# Fitting an antibody to an IclR-type helix-turn-helix protein

Glycine has no side chain to grip, and proline has no backbone NH to donate a hydrogen bond. A site that sets both in loops, with charged residues close by, asks a binder to make close contact without leaving polar groups buried and unpaired. That is the problem posed here by a bacterial HTH iclR-type domain-containing protein.

Target sequence: MSGCGSKELSGEHKQVLEALAKQGGPCGNKDIVEATGLDKKVVTSKITALKKKGLVDSPVRCKYGITEDGQAALKS

Starting antibody Fv: VH: EVQLVQSGAEVKKPGASVKVSCKASGYTFTDYSMHWVRQAPGQGLEWIGYIALDDGRTTYRRKFQGRVTMTADTSTSTVYMELSSLRSEDTAVYYCARLDTTSMAFDYWGQGTLVTVSS VL: DVQVTQSPSSLSASVGDRVTITCRSSQSLKNSNRNIYFSWYLHKPGKAPQLLIYEVSNRASGVPDRFSGSGSGTDFTLTISSLQPEDFATYYCQQYVNTRFTFGQGTKVEIK

Predicted structure:
């Protein structure tokens, strides 16, 4: 949890988390690209970073959801 | 036909570990995550966590972190759950369950494995 | 963590009765345009749980039409329109929110 909720969570990371929070359920890369307007490579990179921080998880292959830690990070 | 077949009942002493297996058949093993759910006597169902079979990632309910380890052997389509530092309150029937990828519901379950922790 | 409270904890009923079981989530599951991942299971002693309803109101394959689900927001119900002998069991609701799976504590439906 070190770094979780830090101000490092800004810009494109926050856009991806906000998109996942709005969906409430699992989203693929395409859904996130459409919701954020970000480039596909940027979305993939941010998802990888967010998963490493425990803010995003993936109980279904290639589908992502925001964790409770991710929701908390958005409120900071 | 989808089947999940679990290992047999176990009797353990407090402080020991138990490893329960769940062998899957009838579907593409790596397309799904496998979840574990337990039911203690007189209690309801309690979700423990999952292992994703495409890359082996795991997520555990916070209550179990540090005591549970889930692994898989894709060559035998088998998932394992190991619970360590057993206590009497870990006495339960342990189920593996497959997560359906669209409904986010558990569509197929193993028959259950009774783990009894007693001195 | 998001919690789910199920009621009643038990009930006694006769064959042919209409039975209603409710679950309440501690957080709203309503999304403006997204699926609500709320499910119901039937569980008999010595057997694996059986999925009955997924996504609030959809019957799983092979589930009789006497089982129906409804709800939104925080409140969800399972209804058995005419209870049959094989329906005496414990019923659990289950939700998926924020990559977590949470079960209600169960409702035991017993023969009167």
């Amino acid at each position: 949890m070190s770094g979780c909720g830090s101000k490092e969570l800004s810009g494109e990371h926050k856009q991806v988390l906000e998109a996942l929070a709005k969906q409430g359920g699992p989203c693929g890369n395409k859904d996130i690209v459409e919701a954020t307007g970000l480039d596909k490579k940027v979305v993939t990179s941010k998802i990888t970073a967010l998963k490493k921080k425990g803010l995003v998880d993936s109980p279904v292959r290639c589908k992502y959801g925001i964790t409770e830690d991710g929701q908390a990070a958005l409120k900071s | 036909e989808v089947q999940l077949v679990q290992s047999g009942a176990e009797v353990k002493k407090p402080g020991a570990s138990v490893k329960v297996s769940c062998k899957a058949s009838g579907y593409t093993f790596t397309d799904y995550s496998m979840h574990w759910v337990r039911q203690a006597p007189g209690q309801g169902l309690e979700w423990i966590g999952y292992i994703a079979l495409d890359d082996g990632r795991t997520t555990y309910r916070r209550k179990f972190q540090g005591r549970v380890t889930m692994t898989a052997d894709t060559s035998t389509s088998t998932v394992y759950m190991e619970l360590s530092s057993l206590r009497s309150e870990d006495t339960a029937v342990y189920y593996c369950a497959r997560l359906d990828t669209t409904s986010m519901a558990f569509d197929y379950w193993g028959q259950g494995t009774l783990v009894t922790v007693s001195s | 963590d998001v919690q789910v409270t199920q009621s009643p904890s038990s009930l006694s009923a006769s064959v042919g009765d209409r039975v209603t079981i409710t679950c309440r989530s501690s957080q709203s599951l309503k999304n403006s345009n997204r699926n609500i991942y709320f499910s119901w299971y039937l569980h008999k002693p010595g057997k694996a749980p059986q999925l009955l309803i997924y996504e609030v109101s959809n019957r799983a394959s092979g589930v009789p039409d006497r089982f129906s689900g409804s709800g939104s927001g925080t409140d969800f119900t399972l209804t058995i329109s005419s209870l049959q002998p094989e329906d005496f069991a414990t019923y659990y609701c289950q939700q998926y929110v924020n990559t977590r799976f949470t079960f209600g504590q169960g409702t035991k439906v017993e023969i009167k």

All structures here are computer models, and every effect on binding is predicted from them rather than measured. Residues are numbered sequentially along each chain, not by an antibody scheme. Each round applies substitutions to the best design so far, called the template.

1. Light-chain p.Tyr96Arg/p.Thr99Arg alters CDR-L3, where Tyr96 rests on the target's Gly25, Pro26 and Pro59, and Thr99 on its Asp57 and Gly65. Predicted affinity falls sharply relative to the template, which is kept. The variant has no reliably modelled pose, but long, charged side chains are plausibly poor replacements in close packing against glycine and proline.

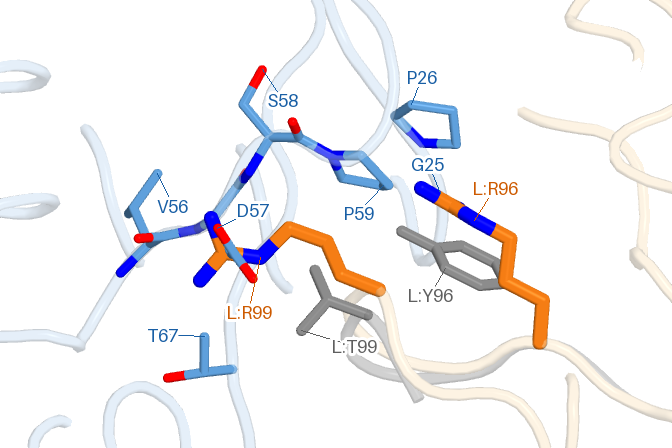
Light-chain p.Tyr96Arg/p.Thr99Arg overlaid on the template's pose near target Gly25, Pro26, Asp57 and Pro59, with old side chains gray, new ones orange and target residues blue. Dashes in these pictures mark polar contacts in a single prediction; a bond that most other predictions lack is treated as absent in the text.

2. Heavy-chain p.Asp54Glu lengthens a CDR-H2 residue that grazes target Arg61, while light-chain p.Thr99Gln lengthens the one beside target Asp57 and Gly65. The modelled interaction loses much of its strength against the template. No dependable placement emerges. Since the heavy-chain change preserves charge at a marginal contact, crowding by glutamine is a reasonable guess.

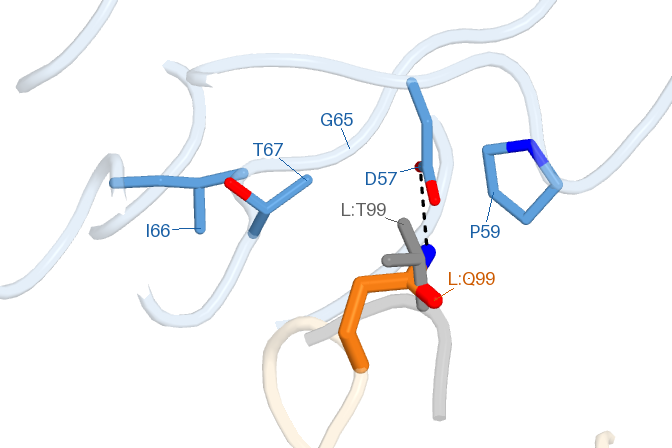
Light-chain p.Thr99Gln beside target Asp57, Pro59 and Gly65.

3. Heavy-chain p.Arg57Tyr comes with light-chain p.Tyr37Asn. The CDR-H2 arginine hydrogen-bonds to the backbone and side chain of target Ser58, though it lies near the like charge of target Lys51; the CDR-L1 tyrosine leans on target Pro26. With these substitutions, binding is expected to weaken. The new contacts are uncertain, but losing the old ones may cost more than relieving the repulsion gains.

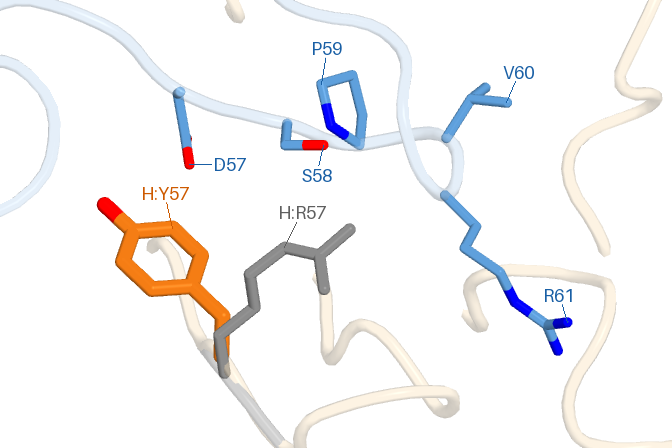
Heavy-chain p.Arg57Tyr overlaid on the template's pose along target Asp57 to Arg61.

4. Heavy-chain p.Tyr50Asn/p.Arg57Leu falls within CDR-H2. Tyr50 hydrogen-bonds to target Asp57 and lies against target Pro59, while Arg57 holds target Ser58 between them. The predicted verdict is severe impairment. The pose is unresolved, but leucine cannot reproduce arginine's hydrogen bonds and asparagine lacks tyrosine's reach and ring, so this target loop probably loses much of its support.

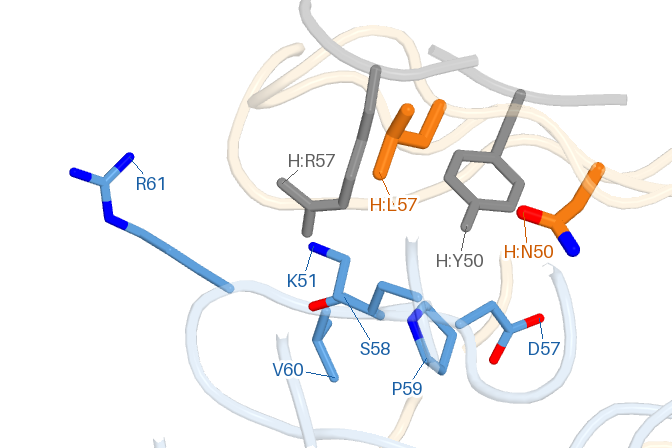
Heavy-chain p.Tyr50Asn/p.Arg57Leu with target Lys51, Asp57, Ser58 and Pro59.

5. Heavy-chain p.Tyr50Ser and light-chain p.Thr99His replace residues that both meet target Asp57. Computed affinity drops far below the template's. The model cannot place this variant with confidence. Serine may leave a gap over target Pro59, histidine may crowd the space threonine fills, or both.

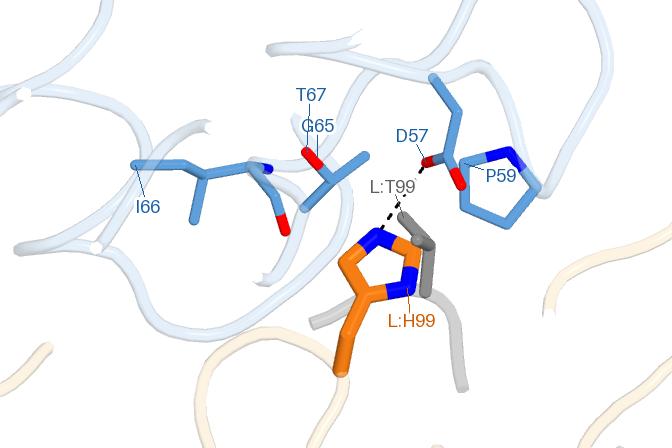
Light-chain p.Thr99His near target Asp57, Pro59 and Gly65.

6. Heavy-chain p.Thr30Tyr changes a CDR-H1 residue at the edge of target Arg61, and light-chain p.Asn98Thr a CDR-L3 residue touching target Ile66. The interaction is predicted to lose strength against the template. Without a trustworthy pose, the contacts do not show which substitution is responsible or why.

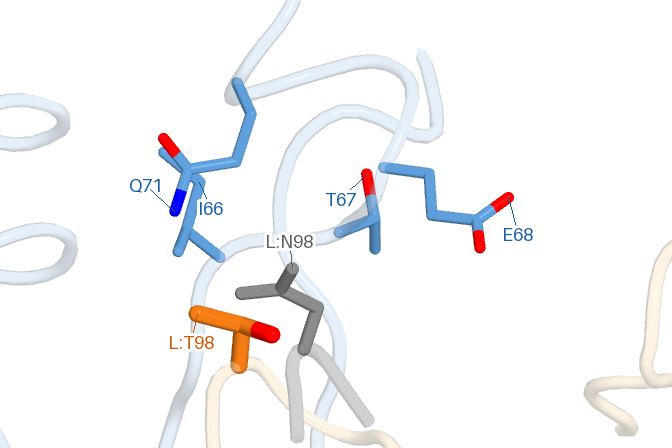
Light-chain p.Asn98Thr facing target Ile66, Thr67, Glu68 and Gln71.

7. Heavy-chain p.Leu99Tyr/p.Thr101Val joins light-chain p.Tyr96Phe. In CDR-H3, Leu99 skims target Pro59 and Val60, and Thr101 sits against that valine; light-chain Tyr96 covers target Gly25, Pro26 and Pro59. If all three are introduced, binding is expected to weaken greatly. No clear arrangement is found. Added bulk in CDR-H3 or the removal of hydroxyl groups could be responsible, so phenylalanine cannot be judged on its own.

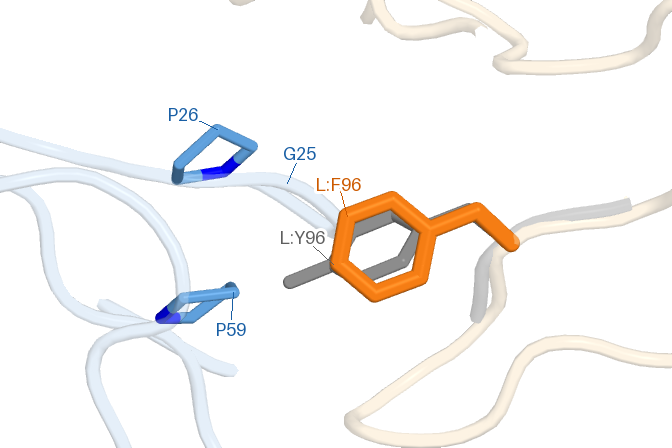
Light-chain p.Tyr96Phe superimposed on the template's pose by target Gly25, Pro26 and Pro59.

8. Heavy-chain p.Tyr50Asn and light-chain p.Tyr37Asn/p.Tyr96Trp replace tyrosines that between them cover target Pro26 and Pro59. The computed verdict is a large impairment, with the binding geometry left undetermined. Aromatic faces suit proline rings, so the asparagines probably give up useful packing that a larger tryptophan does not restore.

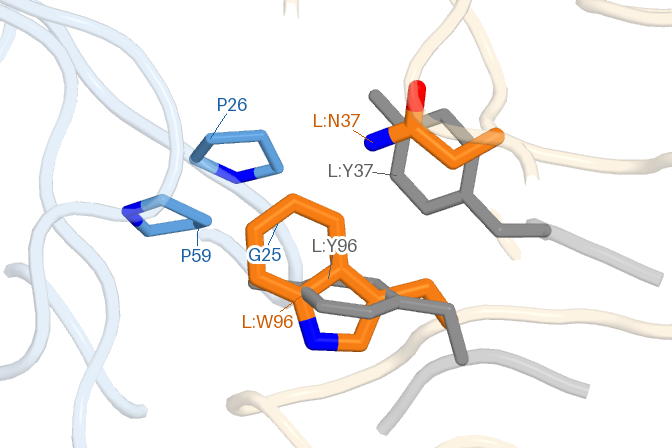
Light-chain p.Tyr37Asn/p.Tyr96Trp with target Gly25, Pro26 and Pro59.

9. Heavy-chain p.Thr30Val/p.Asp54Asn alters residues that brush target Arg61, and light-chain p.Arg34Lys changes a CDR-L1 contact with target Gln23. Predicted affinity decreases, so the starting design remains the template. None of the new residues keeps a steady hold on the target. Heavy-chain framework Arg62 gains a salt bridge to target Glu68, apparently too little to offset the lost edge contacts and the removal of a negative charge near target Arg61.

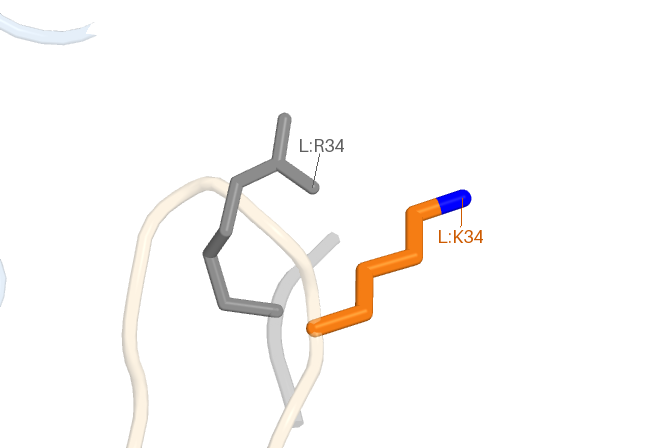
Light-chain p.Arg34Lys, with the earlier binder overlaid on the variant's pose and no target residue near enough to draw.

10. Light-chain p.Asn33Lys/p.Asn98Tyr replaces a CDR-L1 asparagine with no persistent contact and the CDR-L3 asparagine against target Ile66. The modelled interaction gains strength, and this variant becomes the template. Light-chain Tyr98 now lies across target Thr67, Glu68 and Gln71, while light-chain Lys33 just reaches target Gln23. The ring's broad contact with the start of a helix seems the likelier cause, though the substitutions are not tested separately.

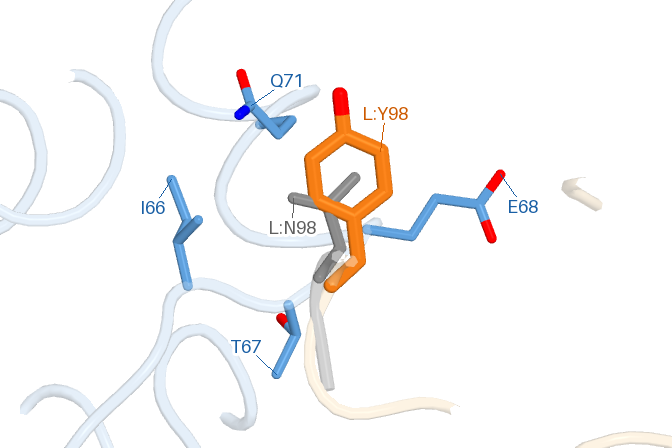
Light-chain p.Asn98Tyr facing target Ile66, Thr67, Glu68 and Gln71.

11. Heavy-chain p.Ser33Thr/p.Thr102Glu accompanies light-chain p.Ser32His. Heavy-chain Ser33 in CDR-H1 hydrogen-bonds to the backbone of target Pro59, and light-chain Ser32 to that of target Gln23; heavy-chain Thr102 has no regular partner. With these changes, binding is predicted to improve, and all three carry forward. Heavy-chain Thr33 keeps the hydrogen bond and also presses against the proline, whereas neither the glutamate nor the histidine makes lasting contact. Threonine's extra methyl group may explain the gain, although indirect effects of the others remain possible.

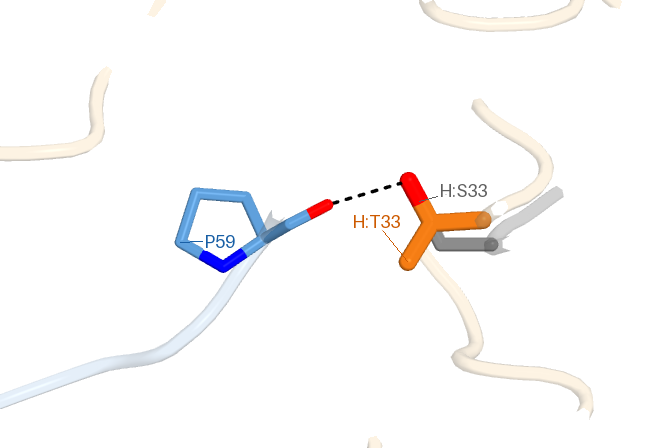
Heavy-chain p.Ser33Thr next to target Pro59.

12. Light-chain p.Asn31Asp/p.Thr99Asn changes a CDR-L1 residue without stable contacts and the threonine now nestled against target Asp57, Pro59 and Gly65. The predicted verdict is impairment, and the template stands. Light-chain Asn99 hydrogen-bonds to target Asp57 and, backbone to backbone, to target Ile66, but trades its proline and glycine packing for target Thr67. Light-chain Asp31 grazes target Lys22, and its loop gains other contacts. Meanwhile, heavy-chain Tyr50 loses its packing against target Asp57 and its bond to the target Ser58 backbone. The new bonds may come at the expense of the central fit.

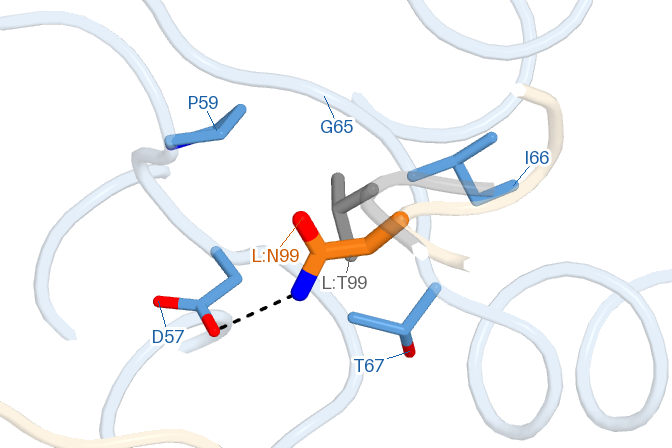
Light-chain p.Thr99Asn among target Asp57, Pro59, Gly65, Ile66 and Thr67.

13. Heavy-chain p.Tyr50Arg replaces the ring spanning target Asp57 to Pro59, and light-chain p.Tyr96Lys the ring against target Pro26 and Pro59. Computed affinity decreases steeply from the template's, with no convincing pose. Arginine could in principle pair with the aspartate, but flexible cations probably make poor substitutes for aromatic surfaces beside these prolines.

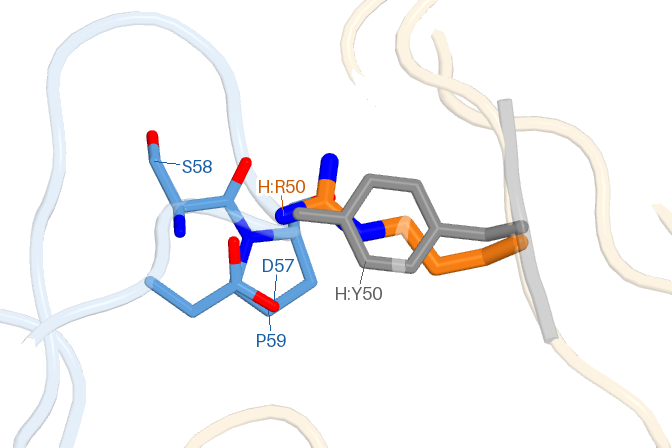
Heavy-chain p.Tyr50Arg overlaid on the template's pose at target Asp57, Ser58 and Pro59.

14. Heavy-chain p.Tyr50Trp/p.Arg57Thr and light-chain p.Thr99Phe all replace residues that contact the target's Asp57 to Pro59 stretch. The predicted interaction is far weaker than the template's. Its geometry is uncertain, but the larger rings may not fit, and threonine is probably too short to reach target Ser58 as arginine does.

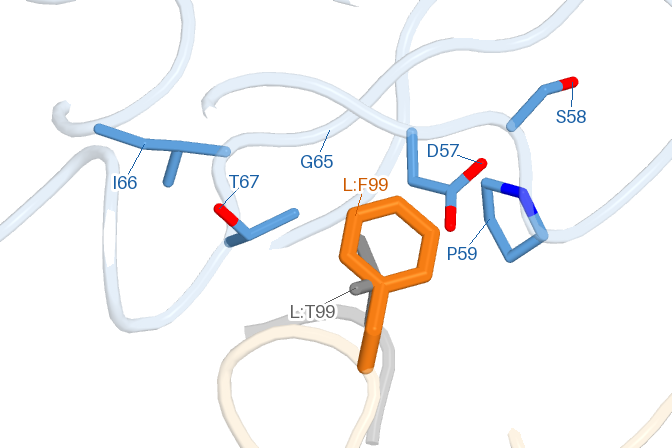
Light-chain p.Thr99Phe near target Asp57 to Pro59 and Gly65 to Thr67.

15. Light-chain p.Ile36Asn/p.Phe101Trp changes a CDR-L1 residue with no consistent target contact and a CDR-L3 ring that only skims target Pro59. Once both are introduced, binding is expected to improve, making this the template. Light-chain Trp101 settles against the proline. The asparagine stays uninvolved, but neighbouring light-chain His32 meets target Gly24, and light-chain Lys33 and Arg34 form backbone-to-backbone hydrogen bonds with target Lys22 and Gln23, respectively. Some packing is lost: heavy-chain Tyr50 with target Asp57, heavy-chain Leu99 with target Pro59, and light-chain Tyr37 with target Pro26. The larger ring, an adjustment of CDR-L1, or both could account for the gain.

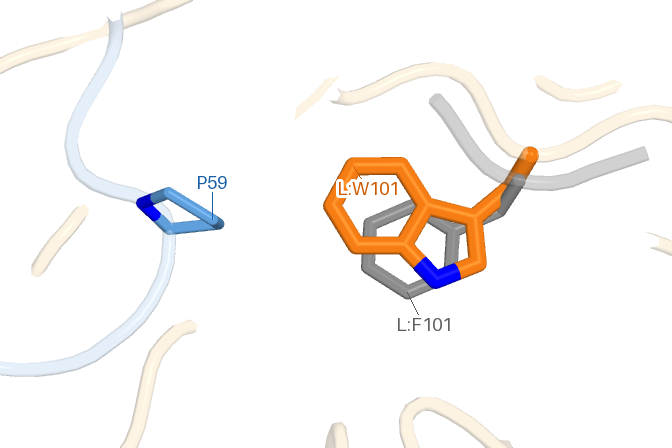
Light-chain p.Phe101Trp beside target Pro59.

The best design is the one from round 15, predicted to bind far better than the start. It carries heavy-chain p.Ser33Thr/p.Thr102Glu and light-chain p.Ser32His/p.Asn33Lys/p.Ile36Asn/p.Asn98Tyr/p.Phe101Trp.

Final sequence: VH: EVQLVQSGAEVKKPGASVKVSCKASGYTFTDYTMHWVRQAPGQGLEWIGYIALDDGRTTYRRKFQGRVTMTADTSTSTVYMELSSLRSEDTAVYYCARLDTESMAFDYWGQGTLVTVSS VL: DVQVTQSPSSLSASVGDRVTITCRSSQSLKNHKRNNYFSWYLHKPGKAPQLLIYEVSNRASGVPDRFSGSGSGTDFTLTISSLQPEDFATYYCQQYVYTRWTFGQGTKVEIK

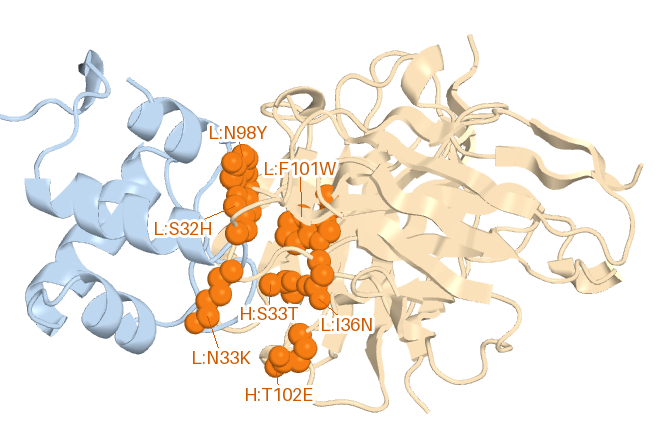
The final complex, with the target pale blue, the binder pale orange and side chains that differ from the start as orange spheres.

For this target, the predictions favor a binder that surrounds the loop from Asp57 to Arg61. Target Pro59 is covered by the aromatic rings of heavy-chain Tyr50 and light-chain Trp101, together with compact heavy-chain Thr33 and light-chain Thr99. The loop's polar groups pair with the heavy chain: Tyr50 and Arg57 bond to target Ser58, Thr59 bonds to target Asp57, and Asp31 forms a salt bridge with target Arg61. Nearby, heavy-chain Thr101 and Met104 cover target Val60, and the methionine joins light-chain Tyr96 against target Pro26.

At the edges, the favored design has an aromatic ring at light-chain position 98 and CDR-L1 backbone bonds to target Lys22 and Gln23. Positive charges meet the acidic helix, with light-chain Arg100 pairing with target Glu68 and heavy-chain Arg62 with target Asp69.

Because substitutions always come in groups here, advice on single positions is an inference. Still, the predictions favor keeping heavy-chain Tyr50 and Arg57 and light-chain Tyr37 and Tyr96, and avoiding anything larger than threonine at light-chain position 99. The designs they prefer leave those residues in place and add packing around them.